Student: The target is a bacterial DUF2185 domain-containing protein, possibly just one domain of it: MKIIEENKNKSAITTKYVVNNNSIIVSVFYDEDGDWQFFGKEEVSEEDAIVVSIQEMIDIDKSLVNLPDLKEGESAYRKNKESIWLIRK

The starting binder is a nanobody: EVQLVESGGGLVQPGRSLTLSCAASGFTSSLYADGWYRQAPGKQRELVALIGIESTYYADSVKGRFTISRDNAKNSIYLQMNSLRPEDTALYYCAKKRLAIGRLDGSSRTYWGQGTQVTVSS

Co-folded model of the target and the binder:
């Protein structure tokens, strides 16, 4: 699934660091249920999850449209906002 | 081991209300988004509602009619369903979606209950 082909009203999980603190998204998961999860560099040892729409995620970071085609259970990562996305097996 | 047991389903007339409950056991302190999914015959399972720590999400088809809530002291997740319609007829599943971040678990595993049937017909 490419995020640009996804239902923009579909729910996604992120963190308050990404939403409230402008943390750069560096890890993206297309999980085993076909749901999306987005994380910055921060260690998430607290219960900081926030539920948003795919459209809200793209509005936060438009470079997400460059995500590769991910199969269920795959993830993509990058070093910073200017880096290309690499698929983690 | 996480176990999820749904209850509260049944046969109701259109316009009526139901409350679904989900009892969780074996709960860890790992990060979760909790939710309700539903599956009608011949259709794919679809998300109905999710609840995080500080946020909730609803599918457009249920907004304003359904309310998700959570009672952490009772390890329970609830779905209040008002103004039920025939198209809400489905098997409703409770789910706990573990966040996929970090090496601690390394997976985004979802835990599912067995489902509780909701049938809306006159």
């Amino acid at each position: 699934m490419k995020i640009i082909e996804e239902n923009k009203n579909k729910s996604a999980i992120t963190t308050k660091y990404v939403v409230n603190n402008n943390s750069i998204i560096v890890s993206v998961f297309y999980d085993e249920d076909g749901d999306w999860q987005f994380f910055g560099k921060e260690e998430v040892s607290e219960e900081d999850a926030i539920v948003v729409s795919i459209q809200e995620m793209i509005d936060i970071d438009k470079s997400l449209v460059n995500l590769p085609d991910l199969k269920e259970g795959e993830s993509a990562y990058r070093k910073n906002k200017e880096s290309i996305w690499l698929i983690r097996k | 081991e996480v176990q999820l047991v749904e209850s509260g389903g049944g046969l109701v007339q259109p316009g009526r209300s139901l409350t679904l409950s989900c009892a969780a056991s074996g709960f860890t302190s790992s990060l979760y988004a909790d939710g309700w999914y539903r599956q009608a015959p011949g259709k794919q399972r679809e998300l109905v509602a999710l609840i995080g720590i500080e946020s909730t999400y609803y599918a457009d088809s249920v907004k304003g009619r359904f309310t998700i809530s959570r009672d952490n002291a009772k390890n329970s997740i609830y779905l209040q369903m008002n103004s039920l319609r025939p198209e809400d007829t489905a098997l409703y599943y409770c789910a706990k979606k573990r966040l996929a971040i970090g090496r601690l678990d390394g997976s985004s595993r979802t835990y599912w209950g067995q489902g509780t049937q909701v049938t809306v017909s006159s």

Where is the site?

Tutor: It covers target strands carrying Ile13, Phe29, Gln37, Phe39 and Ala49 to Val52, along with acidic residues such as Asp31, Asp33, Asp35 and the helical Glu46 and Glu47. Numbering is sequential along each chain and follows no antibody scheme. All structures and outcomes here are computed predictions, not laboratory measurements. The starting nanobody has no reliable placement on the target.

Student: What happens with Leu99 to Ile and Arg109 to His, in the nanobody's CDR3 loop?

Tutor: Predicted binding is about the same. A pose emerges, with Ile99 against target Ile13 and Phe39 and His109 hydrogen bonding to target Glu32, but these contacts bring no evident advantage. The starting sequence remains the best design so far.

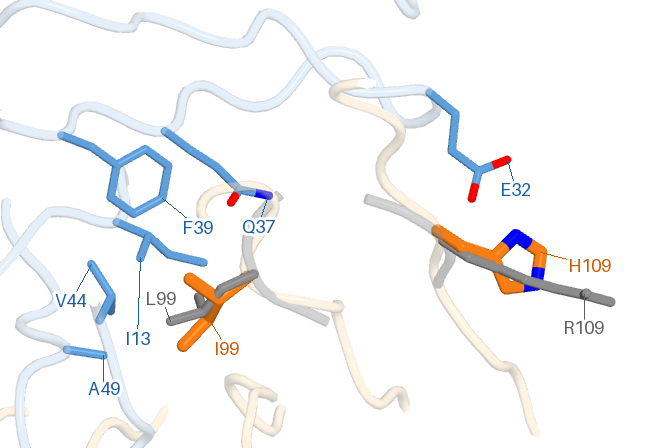
Leu99 to Ile and Arg109 to His, with old side chains gray, new ones orange, and target residues including Ile13, Glu32 and Phe39 blue. Only one of the repeated predictions is pictured each time, with dashes for its possible hydrogen bonds; the text goes by what most predictions agree on, which may be fewer bonds.

Student: And Ser30 to Gly and Leu31 to Ile in CDR1, with Ala100 to Leu and Ser107 to Asp in CDR3?

Tutor: The modelled interaction is essentially unchanged. Neither version settles into a pose, so there are no contacts to compare, and nothing is kept.

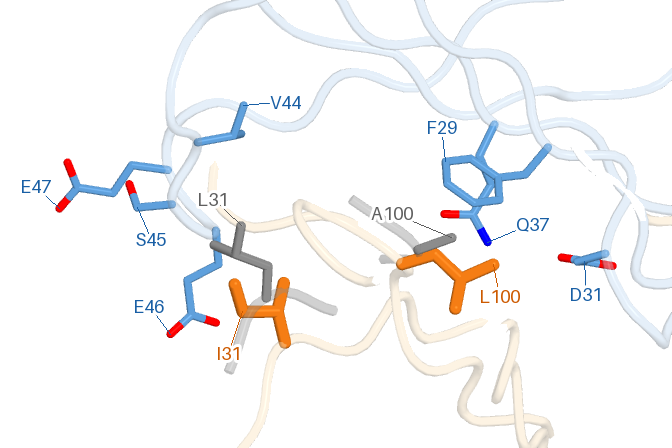
Ala100 to Leu and Leu31 to Ile, with target Phe29, Gln37 and Glu46.

Student: What about Ser108 to Tyr, in CDR3?

Tutor: Predicted binding stays level. Adding an aromatic ring here leaves the placement just as uncertain, and the starting sequence stands.

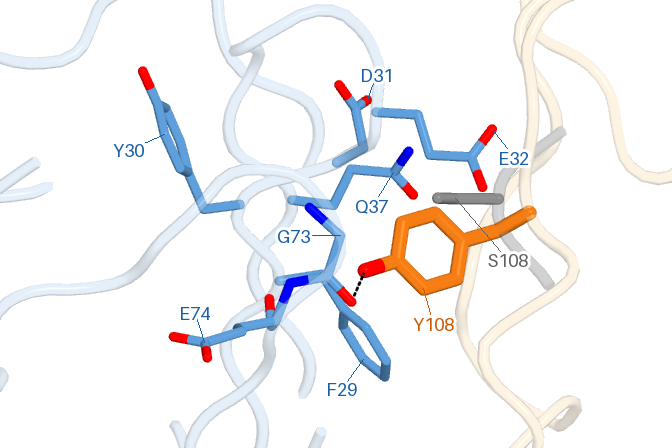
Ser108 to Tyr, with target Tyr30, Asp31 and Glu32.

Student: What does Tyr57 to Trp do, in CDR2?

Tutor: It is predicted to boost binding. The nanobody now takes a definite pose, with Trp57 lying against target Lys10, Ser11 and Val51 and hydrogen bonding to the backbone of target Asn9. The larger indole ring probably covers this patch better than tyrosine does. This becomes the best design so far.

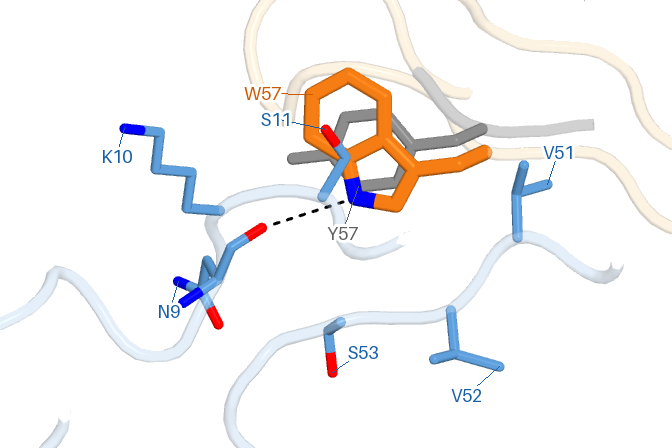
Tyr57 to Trp, with target Asn9, Lys10, Ser11 and Val51.

Student: How about Ser30 to Asn, with Lys97 to Ile, Ala100 to Glu and Ile101 to Trp in CDR3?

Tutor: The modelled interaction gets much weaker, and the set is dropped. No reliable pose survives. Beforehand, Lys97 forms salt bridges with target Asp31, Asp33 and Asp35, Ala100 touches target Phe29, and Ile101 rests on target Phe39 and Val44. Removing a positive charge and adding a negative one near those aspartates is a plausible cause, though no single replacement is isolated.

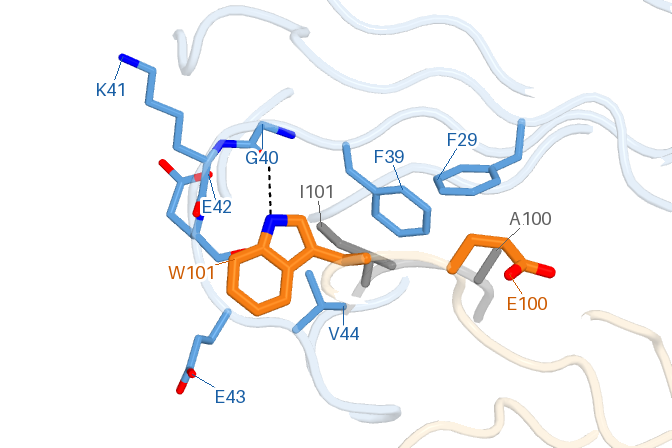
Ile101 to Trp and Ala100 to Glu, with target Phe29, Phe39 and Val44.

Student: And Trp57 to Tyr, with Leu104 to Val, Arg109 to Gly and Thr110 to Asp in CDR3?

Tutor: This is predicted to diminish binding sharply, so none is kept. The placement becomes uncertain. Undoing the tryptophan probably matters, and Thr110, which hydrogen bonds to target Asp33, becomes an acid that could repel that partner.

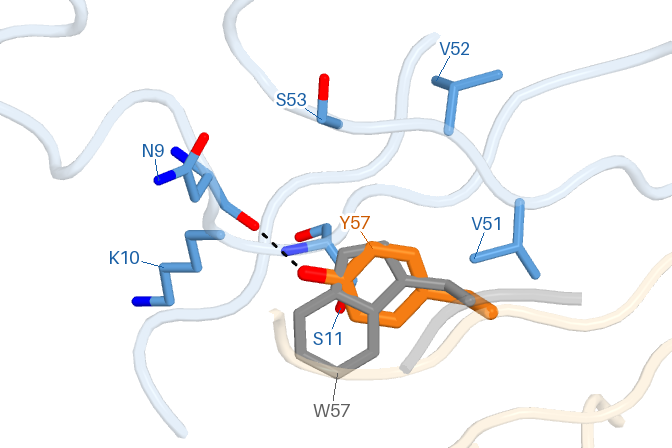
Trp57 to Tyr, with target Asn9, Ser11 and Val51.

Student: What comes of Ser30 to Arg and Trp57 to Ile?

Tutor: Predicted binding falls, and both are discarded. The pose is no longer clear. Ser30 only grazes target Glu46 and Glu47, so the likelier cause is that isoleucine cannot supply the broad ring or side-chain hydrogen bond of Trp57.

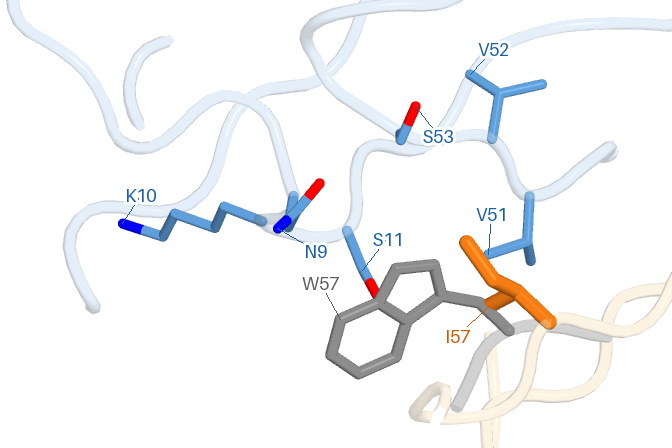
Trp57 to Ile, with target Lys10, Ser11 and Val51.

Student: What about Gly52 to Asp, in CDR2?

Tutor: The modelled interaction gets far weaker, so glycine stays. Gly52 lies just within reach of target Ala49 and Val51, whereas the variant has no dependable pose. There may be little room for a side chain, especially a charged one, against this nonpolar patch.

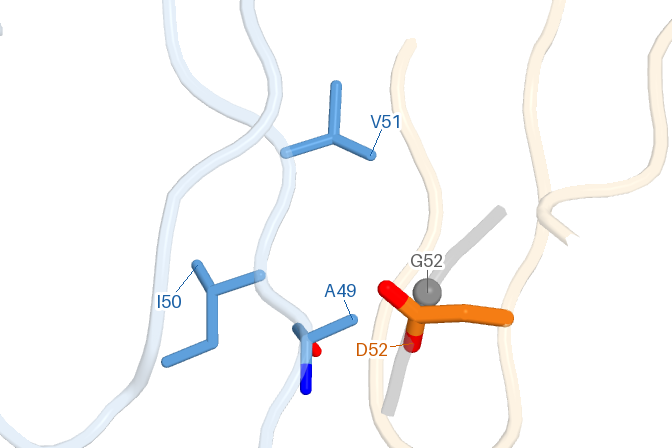
Gly52 to Asp, with target Ala49, Ile50 and Val51.

Student: And Ser55 to Met, in the same loop?

Tutor: It is predicted to diminish binding and is not kept. Ser55 sits against target Ile50 and Val51 and hydrogen bonds to the latter's backbone. Methionine is longer and lacks the hydroxyl, which may explain why the placement becomes uncertain.

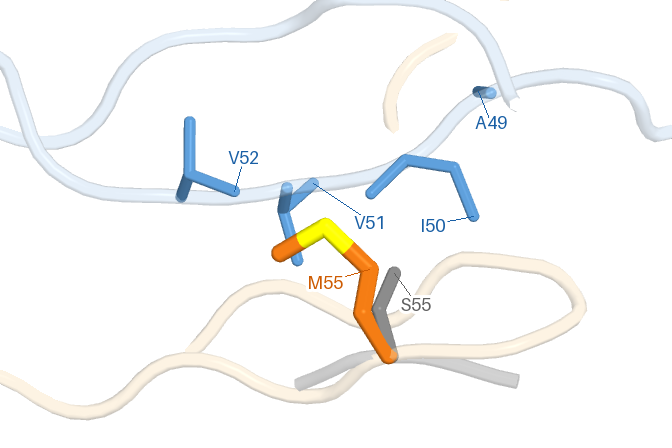
Ser55 to Met, overlaid on the earlier pose, with target Ile50 and Val51.

Student: What happens with Leu50 to Trp in CDR2, together with Ala100 to Leu?

Tutor: The modelled interaction gets stronger, making this the best design so far. Leu50 reaches only target Val51, while Trp50 spans target Ala49, Ile50 and Val51. Leu100 retains alanine's contact with target Phe29 and its backbone hydrogen bond to target Gln37, and now also leans on that glutamine.

The pose shifts too: framework Leu47 meets target Ser11 and the backbone of Arg98 bonds to target Gln37, while some contacts go, including that of Ala33 with target Ile13. Both larger side chains plausibly cover more surface, but their contributions cannot be separated.

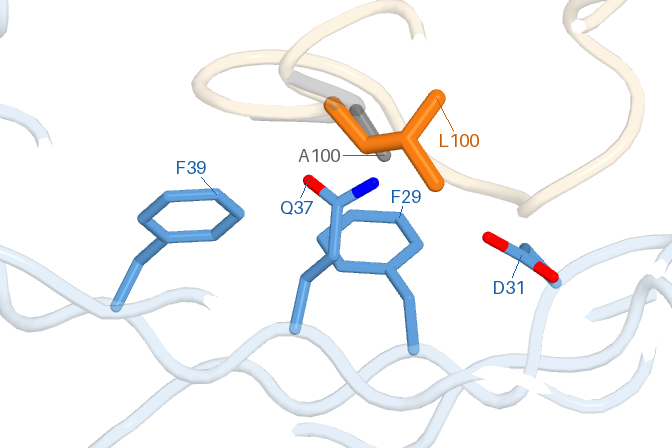
Ala100 to Leu, with target Phe29, Gln37 and Phe39.

Student: How does the trial with Trp57 to Tyr, Lys97 to Asn, Leu100 to Val and Ile101 to Val fare?

Tutor: Predicted binding drops steeply, and all four are rejected. The variant has no clear pose. It shrinks the ring on target Ser11 and Val51, removes the charge facing the target's aspartates, and shortens the side chains on target Phe29 and Phe39. Any of these could contribute.

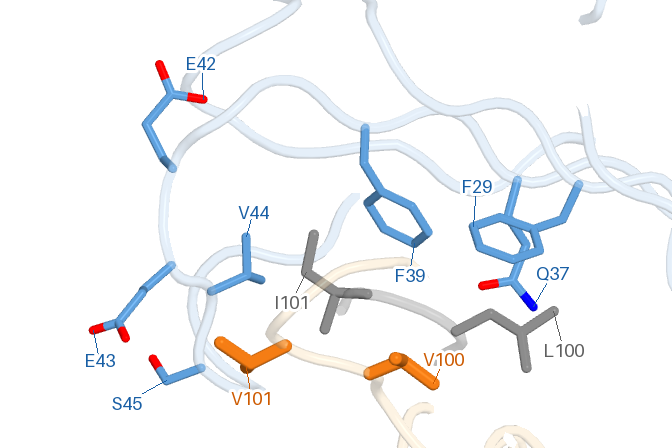
Ile101 to Val and Leu100 to Val, overlaid on the earlier pose, with target Phe29, Gln37 and Phe39.

Student: And Leu31 to Ile, Ile53 to Pro, Arg98 to Pro and Arg109 to Tyr, spread over all three CDRs?

Tutor: They are predicted to boost binding greatly, giving a new best design so far. Pro53 keeps isoleucine's contact with target Glu47 but not Glu46, and residue 31 lets go of target Ser45 and Glu46. The nanobody's Lys96 now forms a salt bridge with that same Glu46. Trp57 gains target Val52, Leu99 trades target Ile13 and Ala49 for Phe39, and Ile101 leaves target Val44.

Pro98 preserves the backbone hydrogen bond to target Gln37, and residue 109 has no steady contact before or after. The prolines may stiffen the loops in a suitable shape, but the replaced residues' own contacts do not explain the gain, and none can take sole credit.

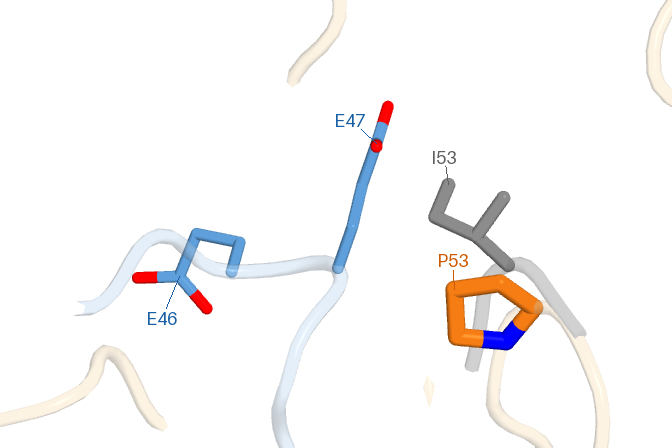
Ile53 to Pro, with target Glu46 and Glu47.

Student: What do Trp50 to Leu and Trp57 to Glu do?

Tutor: The modelled interaction gets much weaker, so both tryptophans stay. Leu50 touches target Ile13 and Val51 but loses target Ala49 and Ile50. Glu57 leaves target Ser11 and Val52 and places a charged side chain against target Ile50 and Val51, probably a poor match. In the shifted pose, the Lys96 salt bridge breaks and the nanobody's Asp34 approaches the like-charged target Glu46.

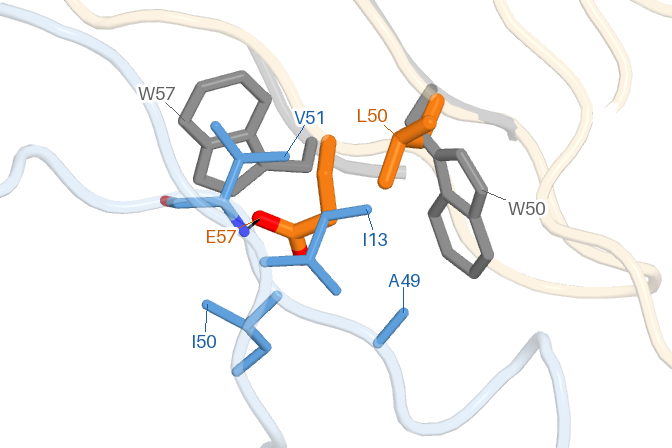
Trp57 to Glu and Trp50 to Leu, with the old binder overlaid on the new pose beside target Ile13, Ile50 and Val51.

Student: What about Trp57 to Val, Lys97 to Asn, Leu99 to Lys and Ser108 to Lys?

Tutor: These are predicted to diminish binding greatly and are dropped. No reliable pose remains. The indole, the charge at 97 and the leucine on target Phe39 all disappear together. Lysines elsewhere apparently cannot compensate, even though Ser108 lies near target Glu32.

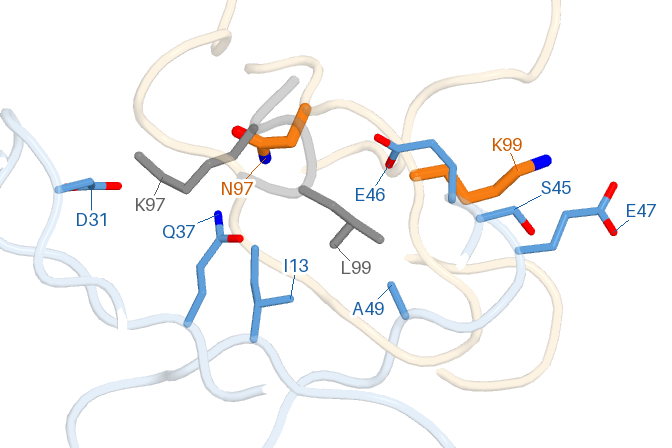
Leu99 to Lys and Lys97 to Asn, overlaid on the earlier pose, with target Ile13, Asp31 and Glu46.

Student: And Pro98 to Thr with Ile101 to Gln?

Tutor: Predicted binding is far weaker, and neither is kept. Thr98 retains the backbone bond to target Gln37. Gln101 stays on target Phe39 and adds hydrogen bonds to the backbone of target Glu42 and Val44, but loses target Phe29. The pose shifts, separating Lys96 from target Glu46 and Leu99 from target Phe39. The new hydrogen bonds seem not to repay those losses.

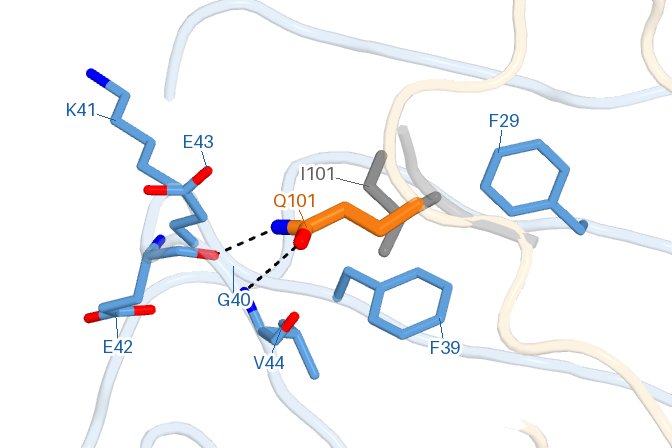
Ile101 to Gln, with target Phe29, Phe39, Glu42 and Val44.

Student: What follows from Leu99 to Ile and Ile101 to Pro?

Tutor: The modelled interaction weakens sharply, so the pair is discarded. Both still touch target Phe39, but Ile99 loses leucine's packing and backbone hydrogen bond with target Glu46, and Pro101 misses target Phe29. The Lys96 salt bridge goes too, and the nanobody's Asp34 nears target Glu46. Shape appears to matter here as well as hydrophobicity.

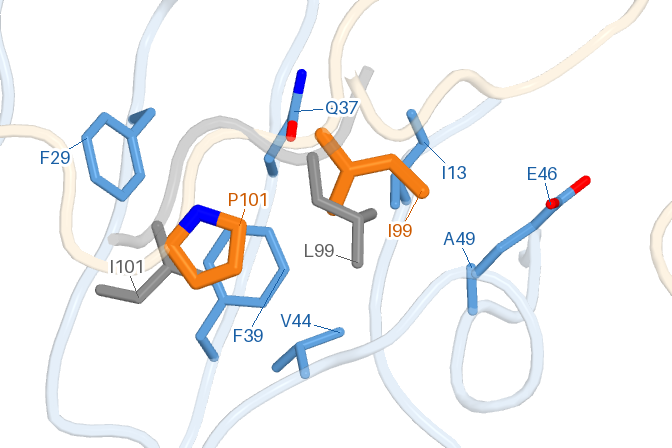
Leu99 to Ile and Ile101 to Pro, with target Phe29, Phe39 and Glu46.

Student: How about Pro53 to Arg, Ser55 to Ala, Leu99 to Pro and Leu100 to Ala?

Tutor: They are predicted to diminish binding a great deal, and none is carried forward. Arg53 still meets target Glu47, and Ala55 gives up only a glancing contact. Pro99 loses the backbone bond to target Glu46, as might be expected of a residue with no amide hydrogen. Ala100 no longer packs against target Asp31 and Gln37, and the bond from Pro98 to target Gln37 disappears. This points to CDR3, without isolating a cause.

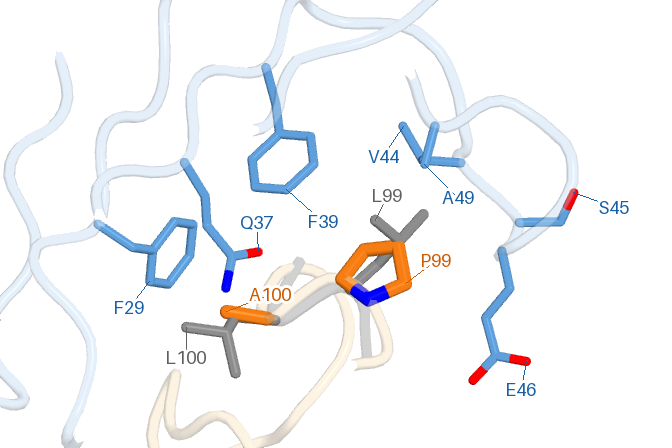
Leu99 to Pro and Leu100 to Ala, with target Phe29, Gln37, Phe39 and Glu46.

Student: Which design is best overall?

Tutor: The one combining Tyr57 to Trp, Leu50 to Trp, Ala100 to Leu, Leu31 to Ile, Ile53 to Pro, Arg98 to Pro and Arg109 to Tyr. Its interface is confidently modelled, and its predicted binding is far stronger than at the start. Its sequence is: EVQLVESGGGLVQPGRSLTLSCAASGFTSSIYADGWYRQAPGKQRELVAWIGPESTWYADSVKGRFTISRDNAKNSIYLQMNSLRPEDTALYYCAKKPLLIGRLDGSSYTYWGQGTQVTVSS

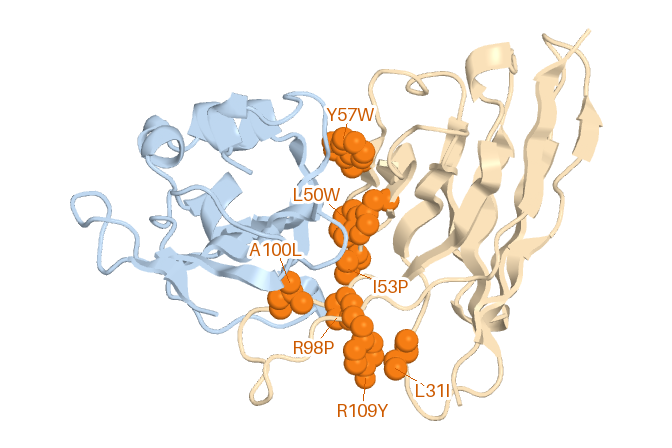
The final complex, with the target pale blue, the binder pale orange and side chains that differ from the start as orange spheres.

Student: So what does this target want from a binder?

Tutor: The predictions favor broad aromatic rings at nanobody positions 50 and 57, covering target Ala49 to Val52 and Ser11, with the clearest evidence for Trp57. They favor Leu99, Leu100 and Ile101 over target Phe29 and Phe39, in a loop whose backbone hydrogen bonds to target Gln37 and Glu46. Positive charge appears useful in specific places: Lys97 by target Asp31, Asp33 and Asp35, and Lys96 by target Glu46. Thr110 adds a hydrogen bond to target Asp33, while the prolines at 53 and 98 have support only as part of a group.

The predictions disfavor aspartate at 52 and methionine at 55. From combined replacements, they also argue against smaller residues at 50 and 57, acids at 57, 100 or 110, a neutral residue at 97, and shorter or polar side chains at 99 to 101.